# Substitutions in an antibody Fv directed at Synechocystis ssr2439

The target is the uncharacterized protein ssr2439 from Synechocystis sp.

Target sequence: MQAQTFSHLHSQSSQRTTEVTLYLTIPESYRQEPIVTQLVSRYQLQVNILAATLGTNGGQGQFKLTLIGHAQAINNALAYLEQLQVTIVLDQESDGW

Starting Fv, with VH and VL each numbered sequentially: VH: QVQLVQSGAEVKKPGSSVKVSCKASGGTFSKDFINWVRQAPGQGLEWMGGIIIRINTTNYAQKFQGRVTITADKSTSTAYMELSSLRSEDTAVYYCARGINGVDGSGATMDVWGQGTTVTVSS VL: QSVLTQPPSASGTPGQRVTISCSGSSSNIGSDSVNWYQQLPGTAPKLLIYDNNERPSGVPDRFSGSKSGTSASLAISGLQSEDEADYYCAALDDDDDSTVFGGGIKLTVL

Predicted complex (target, then binder):
Amino acid sequence: MQAQTFSHLHSQSSQRTTEVTLYLTIPESYRQEPIVTQLVSRYQLQVNILAATLGTNGGQGQFKLTLIGHAQAINNALAYLEQLQVTIVLDQESDGW
Amino acid sequence: QVQLVQSGAEVKKPGSSVKVSCKASGGTFSKDFINWVRQAPGQGLEWMGGIIIRINTTNYAQKFQGRVTITADKSTSTAYMELSSLRSEDTAVYYCARGINGVDGSGATMDVWGQGTTVTVSS
Amino acid sequence: QSVLTQPPSASGTPGQRVTISCSGSSSNIGSDSVNWYQQLPGTAPKLLIYDNNERPSGVPDRFSGSKSGTSASLAISGLQSEDEADYYCAALDDDDDSTVFGGGIKLTVL
């Protein structure tokens, strides 16, 4: 795979893609729900799981994800997560400056 | 209620730039999708580009790529469109419009429109 | 040239049903929802139909939308003189995430 981004692949495909990295905290009440996999199936996103913490006896699920797809689809996915009251922190919002 | 109020009319010379503002009120600007659409006299609507403020991502129509810059200032709830290297054919009314953010909604559904800004390019 | 194709004009008389067409391709109407905008003379466009067939609050139910394949239609039943306007279809294009419009259709109420 070349080191270049999806913009190189876009010249060979019919679609433009965007990448967004975020932290996601899924409340215990959703532990039996396929939240992360629904981002793929419902919004046609690729999802790279960079880090994950899951509890077998309850507690929150915590993820660091990269979402890859149409910018509009990413925006809709984030609105969906906000509707579910899942905690979202975009990587550009983290304390890195 | 959400409202978009644009800056006033401008008369420009060819080769110059124009920057049109679009101030939002009555909503959550940081989650808005702001589109810019122009209409030349007697012509149809033409999408120029937009900004998805939630993820700070812009997209431009290929026709305007390299001449248009769209930005947003969350602190003032204001979006901007700057068009450079103006030509007489850029004479048009320029609109900003808010896209609906929804779970599975179309992001280019423009439910609130500004009043329009007339830009006239003449020598 | 507009990406979506609309006839340049249509007409009807009060009380009639008028259908306004919009034709696109697999990358736009074929893959994405269609929106319709009404533009009265001298005014900004107004959202009339979204998501193919949904009406915003305040739009009467005599306006309806439909989509089949790469084509869409706006129907206006019980035509009224205030419906005289320009009508635009619009959709996202999946290839470059742009918004594309039809060329607009001038509806005259006789």

All structures and outcomes below are computed predictions, plausible but unverified by measurement.

## VH Asp32Phe + Val103Pro + Gly105Ala

In CDR-H3, VH Val103 lies against target Tyr80 and Gln83, and the backbones of VH Val103 and Gly105 hydrogen-bond to target Tyr43 and Asn76, respectively. VH Asp32 has no steady contact. The combination appears highly beneficial to predicted binding, and the mutant becomes the incumbent. These contacts persist, so the gain may come from proline and alanine stiffening the loop, although no substitution is tested alone.

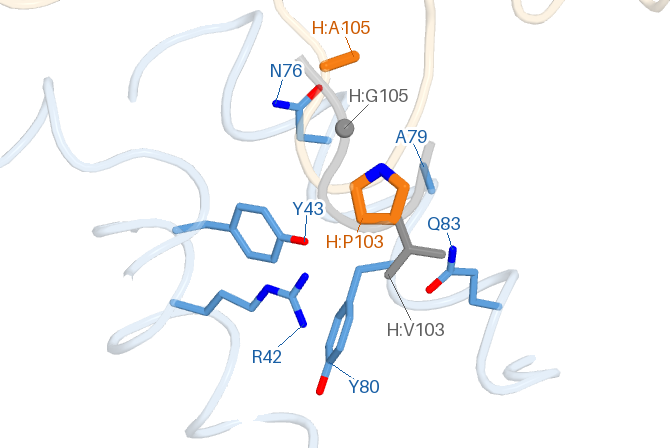
VH Val103Pro + Gly105Ala, with old side chains gray, new ones orange, and target residues including Tyr43, Asn76 and Tyr80 blue. In every panel, a dashed line is a polar contact in that particular model; the text follows the consensus of the predictions, so the two can differ.

## VL Asp94Tyr + Asp95Gln + Asp96Arg

In CDR-L3, VL Asp94 makes a backbone hydrogen bond to target Gln15, which VL Asp95 grazes; VL Asp96 has no steady partner. Following these substitutions, the Fv is predicted to bind far more weakly, and the incumbent stays. No reliable binding geometry emerges. The loop may need its acidic character or its original shape.

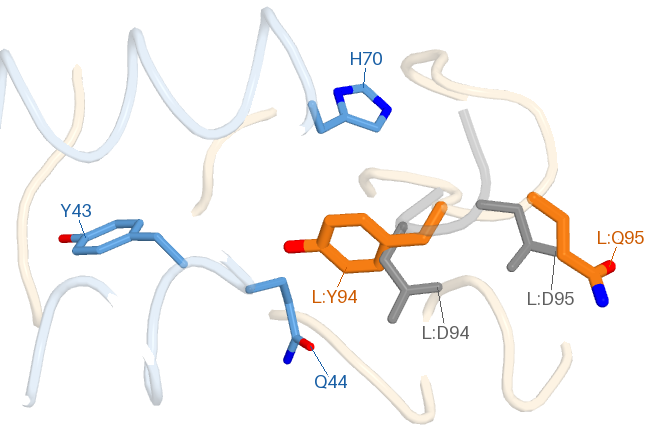
VL Asp94Tyr + Asp95Gln, with the earlier Fv superimposed on the new pose, beside target Tyr43, Gln44 and His70.

## VH Asp104Glu

VH Asp104 in CDR-H3 forms a salt bridge with target Arg42. Due to the substitution, the modelled interaction is slightly reinforced, and this mutant takes over as incumbent. Glutamate keeps the bridge, perhaps reaching it more comfortably with its longer side chain.

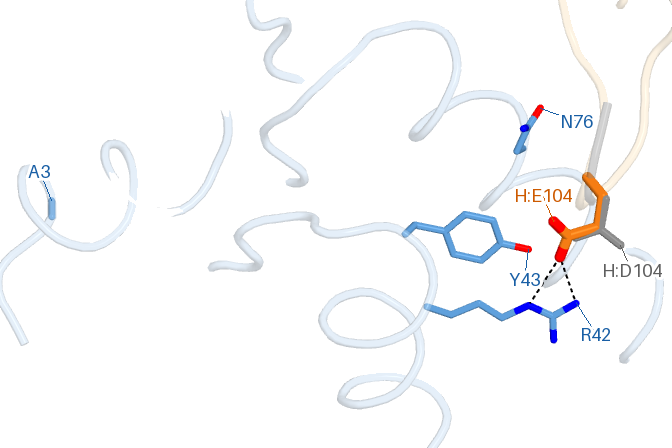
VH Asp104Glu with target Arg42, Tyr43 and Asn76.

## VH Phe33Leu + Ile55Met + Asn101Leu

VH Phe33 rests on target Gln72, VH Ile55 contacts target Val20, Ala71 and Ile74, and VH Asn101 hydrogen-bonds to target Asn75. Introduced together, the substitutions are a setback for predicted binding and are dropped. Methionine extends to target Asn75 and Leu78, but both leucines merely brush their partners. Lost aromatic packing and hydrogen bonding may outweigh the added contact.

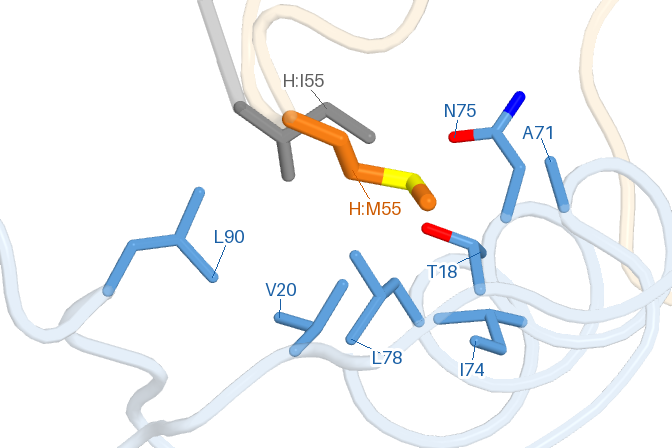
VH Ile55Met with target Val20, Ala71, Ile74 and Leu78.

## VH Gly102Ser + Pro103Val + Gly107Ser

VH Gly102 skims target Asn76 and Ala79, VH Pro103 sits against target Ala79, Tyr80 and Gln83, and the VH Gly107 backbone hydrogen-bonds to target Gln72. The set appears highly detrimental to predicted binding and is discarded. Valine loses target Gln83, while VH Ser107 adds contact with target Gln72. These modest changes hardly explain the decline; the loop may depend on the backbone conformations that glycine and proline favor.

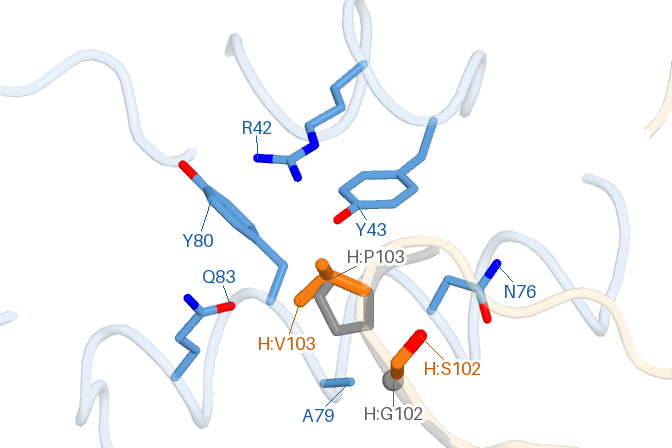
VH Gly102Ser + Pro103Val with target Ala79, Tyr80 and Gln83.

## VL Asp97Glu

VL Asp97 in CDR-L3 leans on target His70. Following the substitution, the Fv is expected to bind about as strongly as before, so the incumbent remains. The longer glutamate reaches the backbone of target Ala71 and Gln72, but those hydrogen bonds bring no clear advantage here.

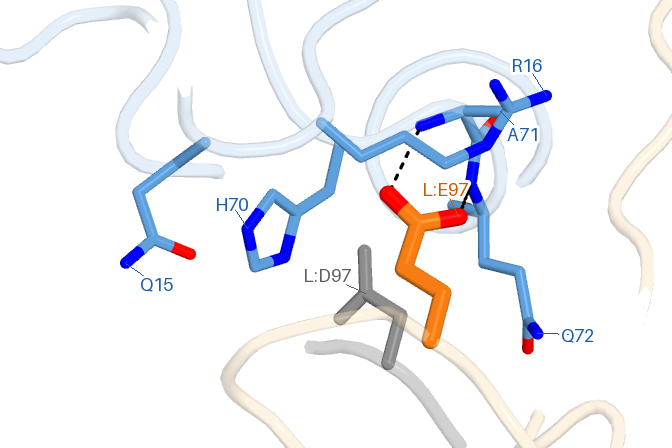
VL Asp97Glu with target His70, Ala71 and Gln72.

## VH Arg54Tyr

VH Arg54 in CDR-H2 touches target Leu78, pairs with target Glu82 and makes a backbone hydrogen bond to target Gln92. The modelled interaction is essentially undisturbed by the substitution, and arginine is retained. Tyrosine hydrogen-bonds to target Glu82 and covers target Leu78 and Leu90, so nonpolar contact may offset the missing salt bridge.

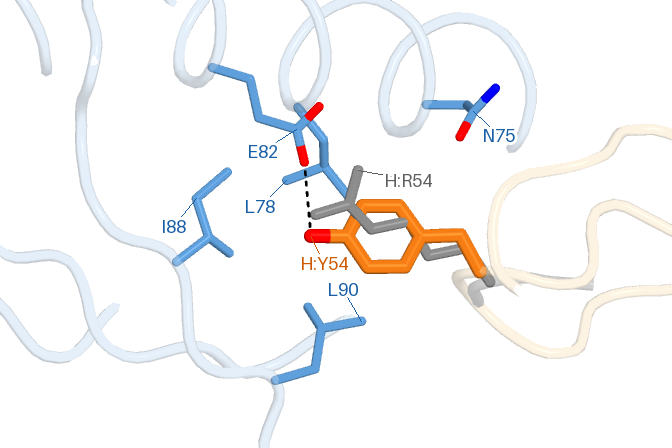
VH Arg54Tyr with target Leu78, Glu82 and Leu90.

## VH Ile55Tyr

VH Ile55 in CDR-H2 occupies a hydrophobic patch formed by target Val20, Ala71 and Ile74. Introduced here, tyrosine is a large setback for predicted binding and is not kept. The Fv can no longer be placed with confidence, possibly because the patch cannot accommodate a rigid ring with a polar tip.

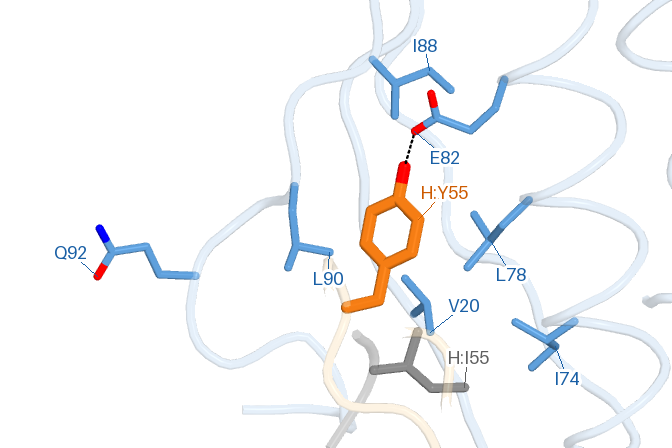
VH Ile55Tyr with target Val20, Ile74 and Leu78.

## VH Ile52Ala + VH Pro103Val + VL Glu54Lys

VH Ile52 contacts target Ala71 and Asn75, VH Pro103 engages target Tyr43 and the helix around Tyr80, and VL Glu54 has no steady contact. The combination appears strongly detrimental to predicted binding, leaving the incumbent in place. The Fv shifts, alanine loses target Ala71, and valine lacks the backbone bond to target Tyr43. Reduced packing and a looser CDR-H3 could both contribute.

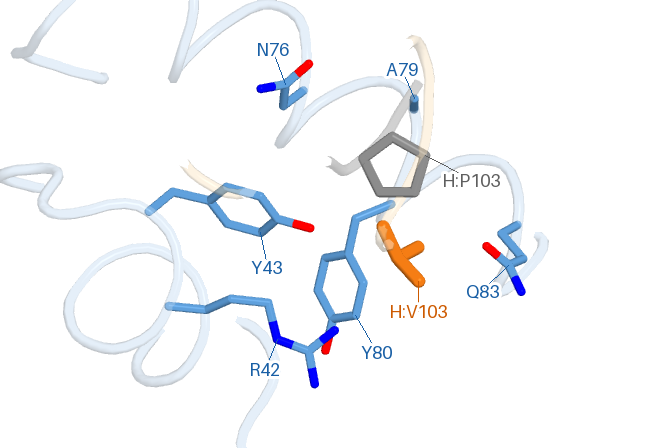
VH Pro103Val with target Tyr43, Tyr80 and Gln83.

## VH Thr58Asp + VH Gly102Met + VL Asp97His

VH Thr58 has no steady partner in the incumbent, VH Gly102 grazes target Asn76 and Ala79, and VL Asp97 touches target His70. Following these substitutions, the Fv is predicted to bind more weakly, and the mutant is set aside. Histidine adds a hydrogen bond to target His70, but methionine gains nothing. The salt bridge from VH Glu104 to target Arg42 disappears, which may explain part of the loss.

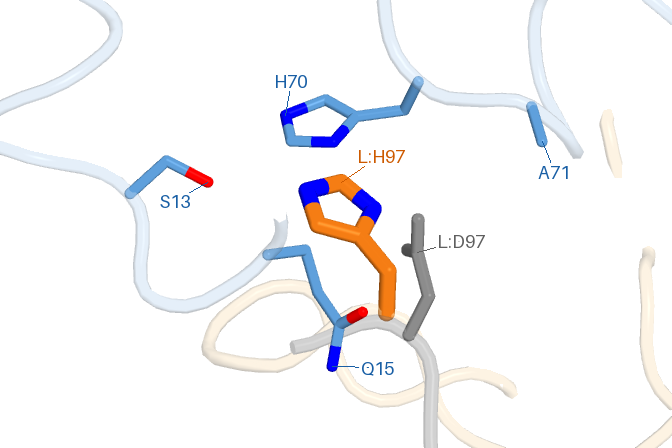
VL Asp97His with target Gln15 and His70.

## VL Asp95Asn

VL Asp95 makes no lasting contact in the incumbent. With asparagine there, the computed interaction is largely undisturbed, and the incumbent stands. A backbone hydrogen bond to target Ser14 appears while some VH packing fades. This particular charge seems dispensable.

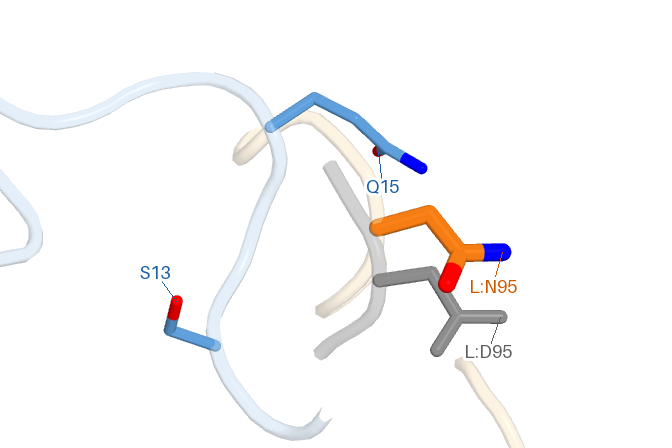
VL Asp95Asn with target Ser13 and Gln15.

## VH Lys31Arg + VH Thr57Asn + VL Asp97Glu

VH Lys31 forms a salt bridge with target Glu82, VH Thr57 touches target Ala71, and VL Asp97 rests on target His70. Introduced together, the substitutions are a slight improvement for predicted binding and are carried forward. Arginine keeps the bridge, and asparagine hydrogen-bonds to target Arg16 and Thr18. Glutamate pairs with target Arg16 and hydrogen-bonds to target His70 and the backbone of Ala71 and Gln72. Since VL Asp97Glu alone is neutral, the gain may involve a shared polar network around target Arg16.

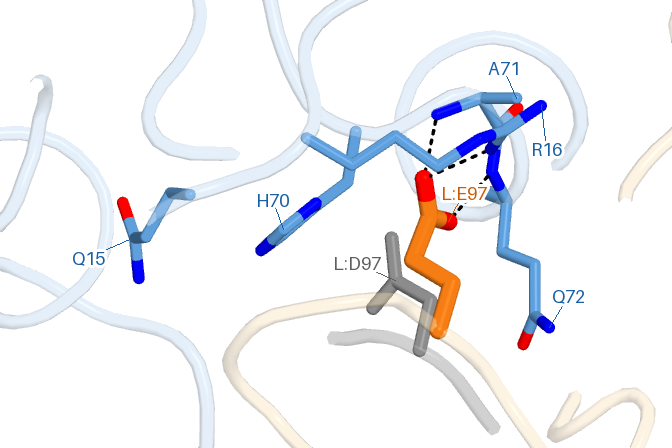
VL Asp97Glu with target Arg16, His70, Ala71 and Gln72.

## VH Ala105His

VH Ala105 hydrogen-bonds through its backbone to target Asn76. Histidine appears detrimental to predicted binding, and alanine stays. The backbone bond survives, but neighboring VH Glu104 loses target Arg42, suggesting that the bulky ring disturbs the loop.

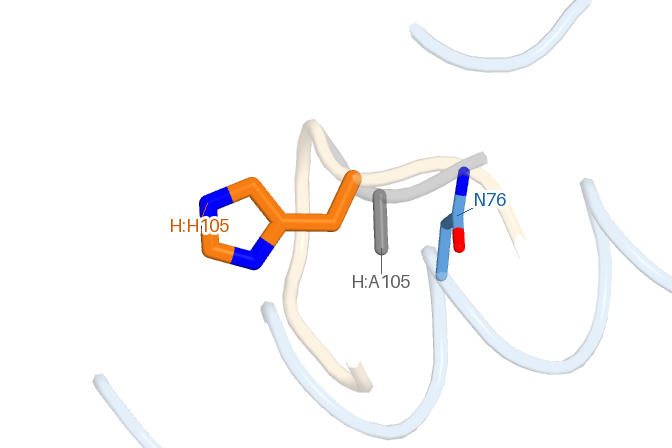
VH Ala105His with target Asn76.

## VH Arg54Phe + Asn57Thr + Pro103Ile

VH Arg54 pairs with target Glu82, VH Asn57 bonds to target Arg16 and Thr18, and VH Pro103 lies against target Ala79, Tyr80 and Gln83. Following these substitutions, the Fv is expected to bind far more weakly, and none is adopted. No dependable pose is available to explain this, though losing polar groups along with the proline's rigidity is a plausible cause.

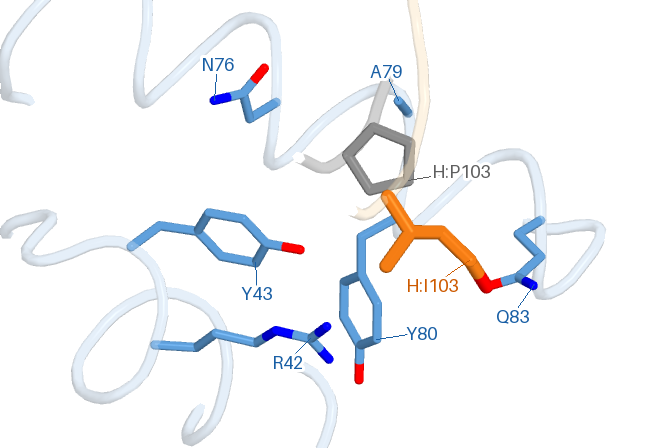
VH Pro103Ile with target Tyr43, Ala79 and Tyr80.

## VH Gly107Ser + VL Ser31Tyr + VL Glu97Asn

The VH Gly107 backbone bonds to target Gln72, VL Ser31 has no steady contact, and VL Glu97 links target Arg16, His70, Ala71 and Gln72. Due to these substitutions, the modelled interaction is undermined, and the incumbent is kept. VH Ser107 still bonds to target Gln72, but VL Asn97 merely rests on target Arg16, which also loses hydrogen bonds from VH Asn57 and Thr58. Disruption of this network probably contributes.

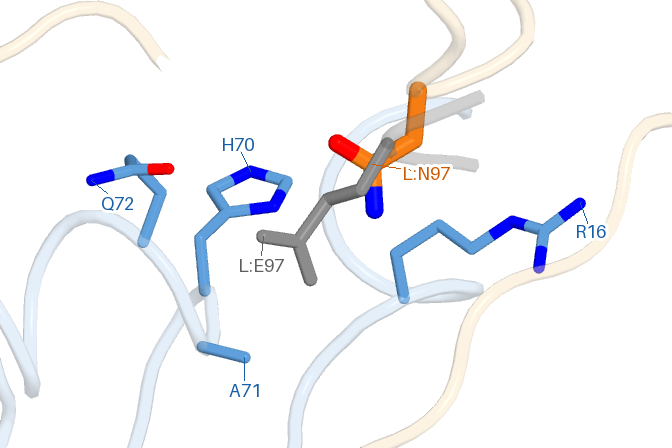
VL Glu97Asn with target Arg16, His70 and Gln72.

## The retained substitutions

The best design carries VH Lys31Arg + Asp32Phe + Thr57Asn + Val103Pro + Asp104Glu + Gly105Ala and VL Asp97Glu. It is predicted to bind far better than the starting Fv, with a confidently modelled interface.

Final sequence: VH: QVQLVQSGAEVKKPGSSVKVSCKASGGTFSRFFINWVRQAPGQGLEWMGGIIIRINNTNYAQKFQGRVTITADKSTSTAYMELSSLRSEDTAVYYCARGINGPEASGATMDVWGQGTTVTVSS VL: QSVLTQPPSASGTPGQRVTISCSGSSSNIGSDSVNWYQQLPGTAPKLLIYDNNERPSGVPDRFSGSKSGTSASLAISGLQSEDEADYYCAALDDDDESTVFGGGIKLTVL

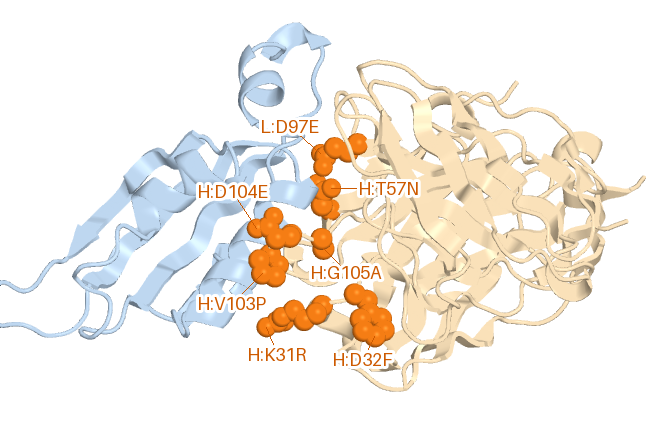
The final complex, with the target pale blue, the Fv pale orange and side chains that differ from the start as orange spheres.

The predictions favor a CDR-H3 with proline at VH 103 against target Ala79, Tyr80 and Gln83, glutamate at VH 104 for target Arg42, and a small residue at VH 105. Hydrophobic side chains at VH 33, 52 and 55 cover the region around target Ala71 and Gln72. Target Glu82 is met by a basic residue at VH 31 and either arginine or tyrosine at VH 54, while VH Asn57 and VL Glu97 supply polar partners for target Arg16.

The predictions disfavor tyrosine at VH 55 and histidine at VH 105. On evidence from combined substitutions only, they also argue against replacing VH Pro103 or the glycines at VH 102 and 107, and against removing the whole acidic run at VL 94 to 96.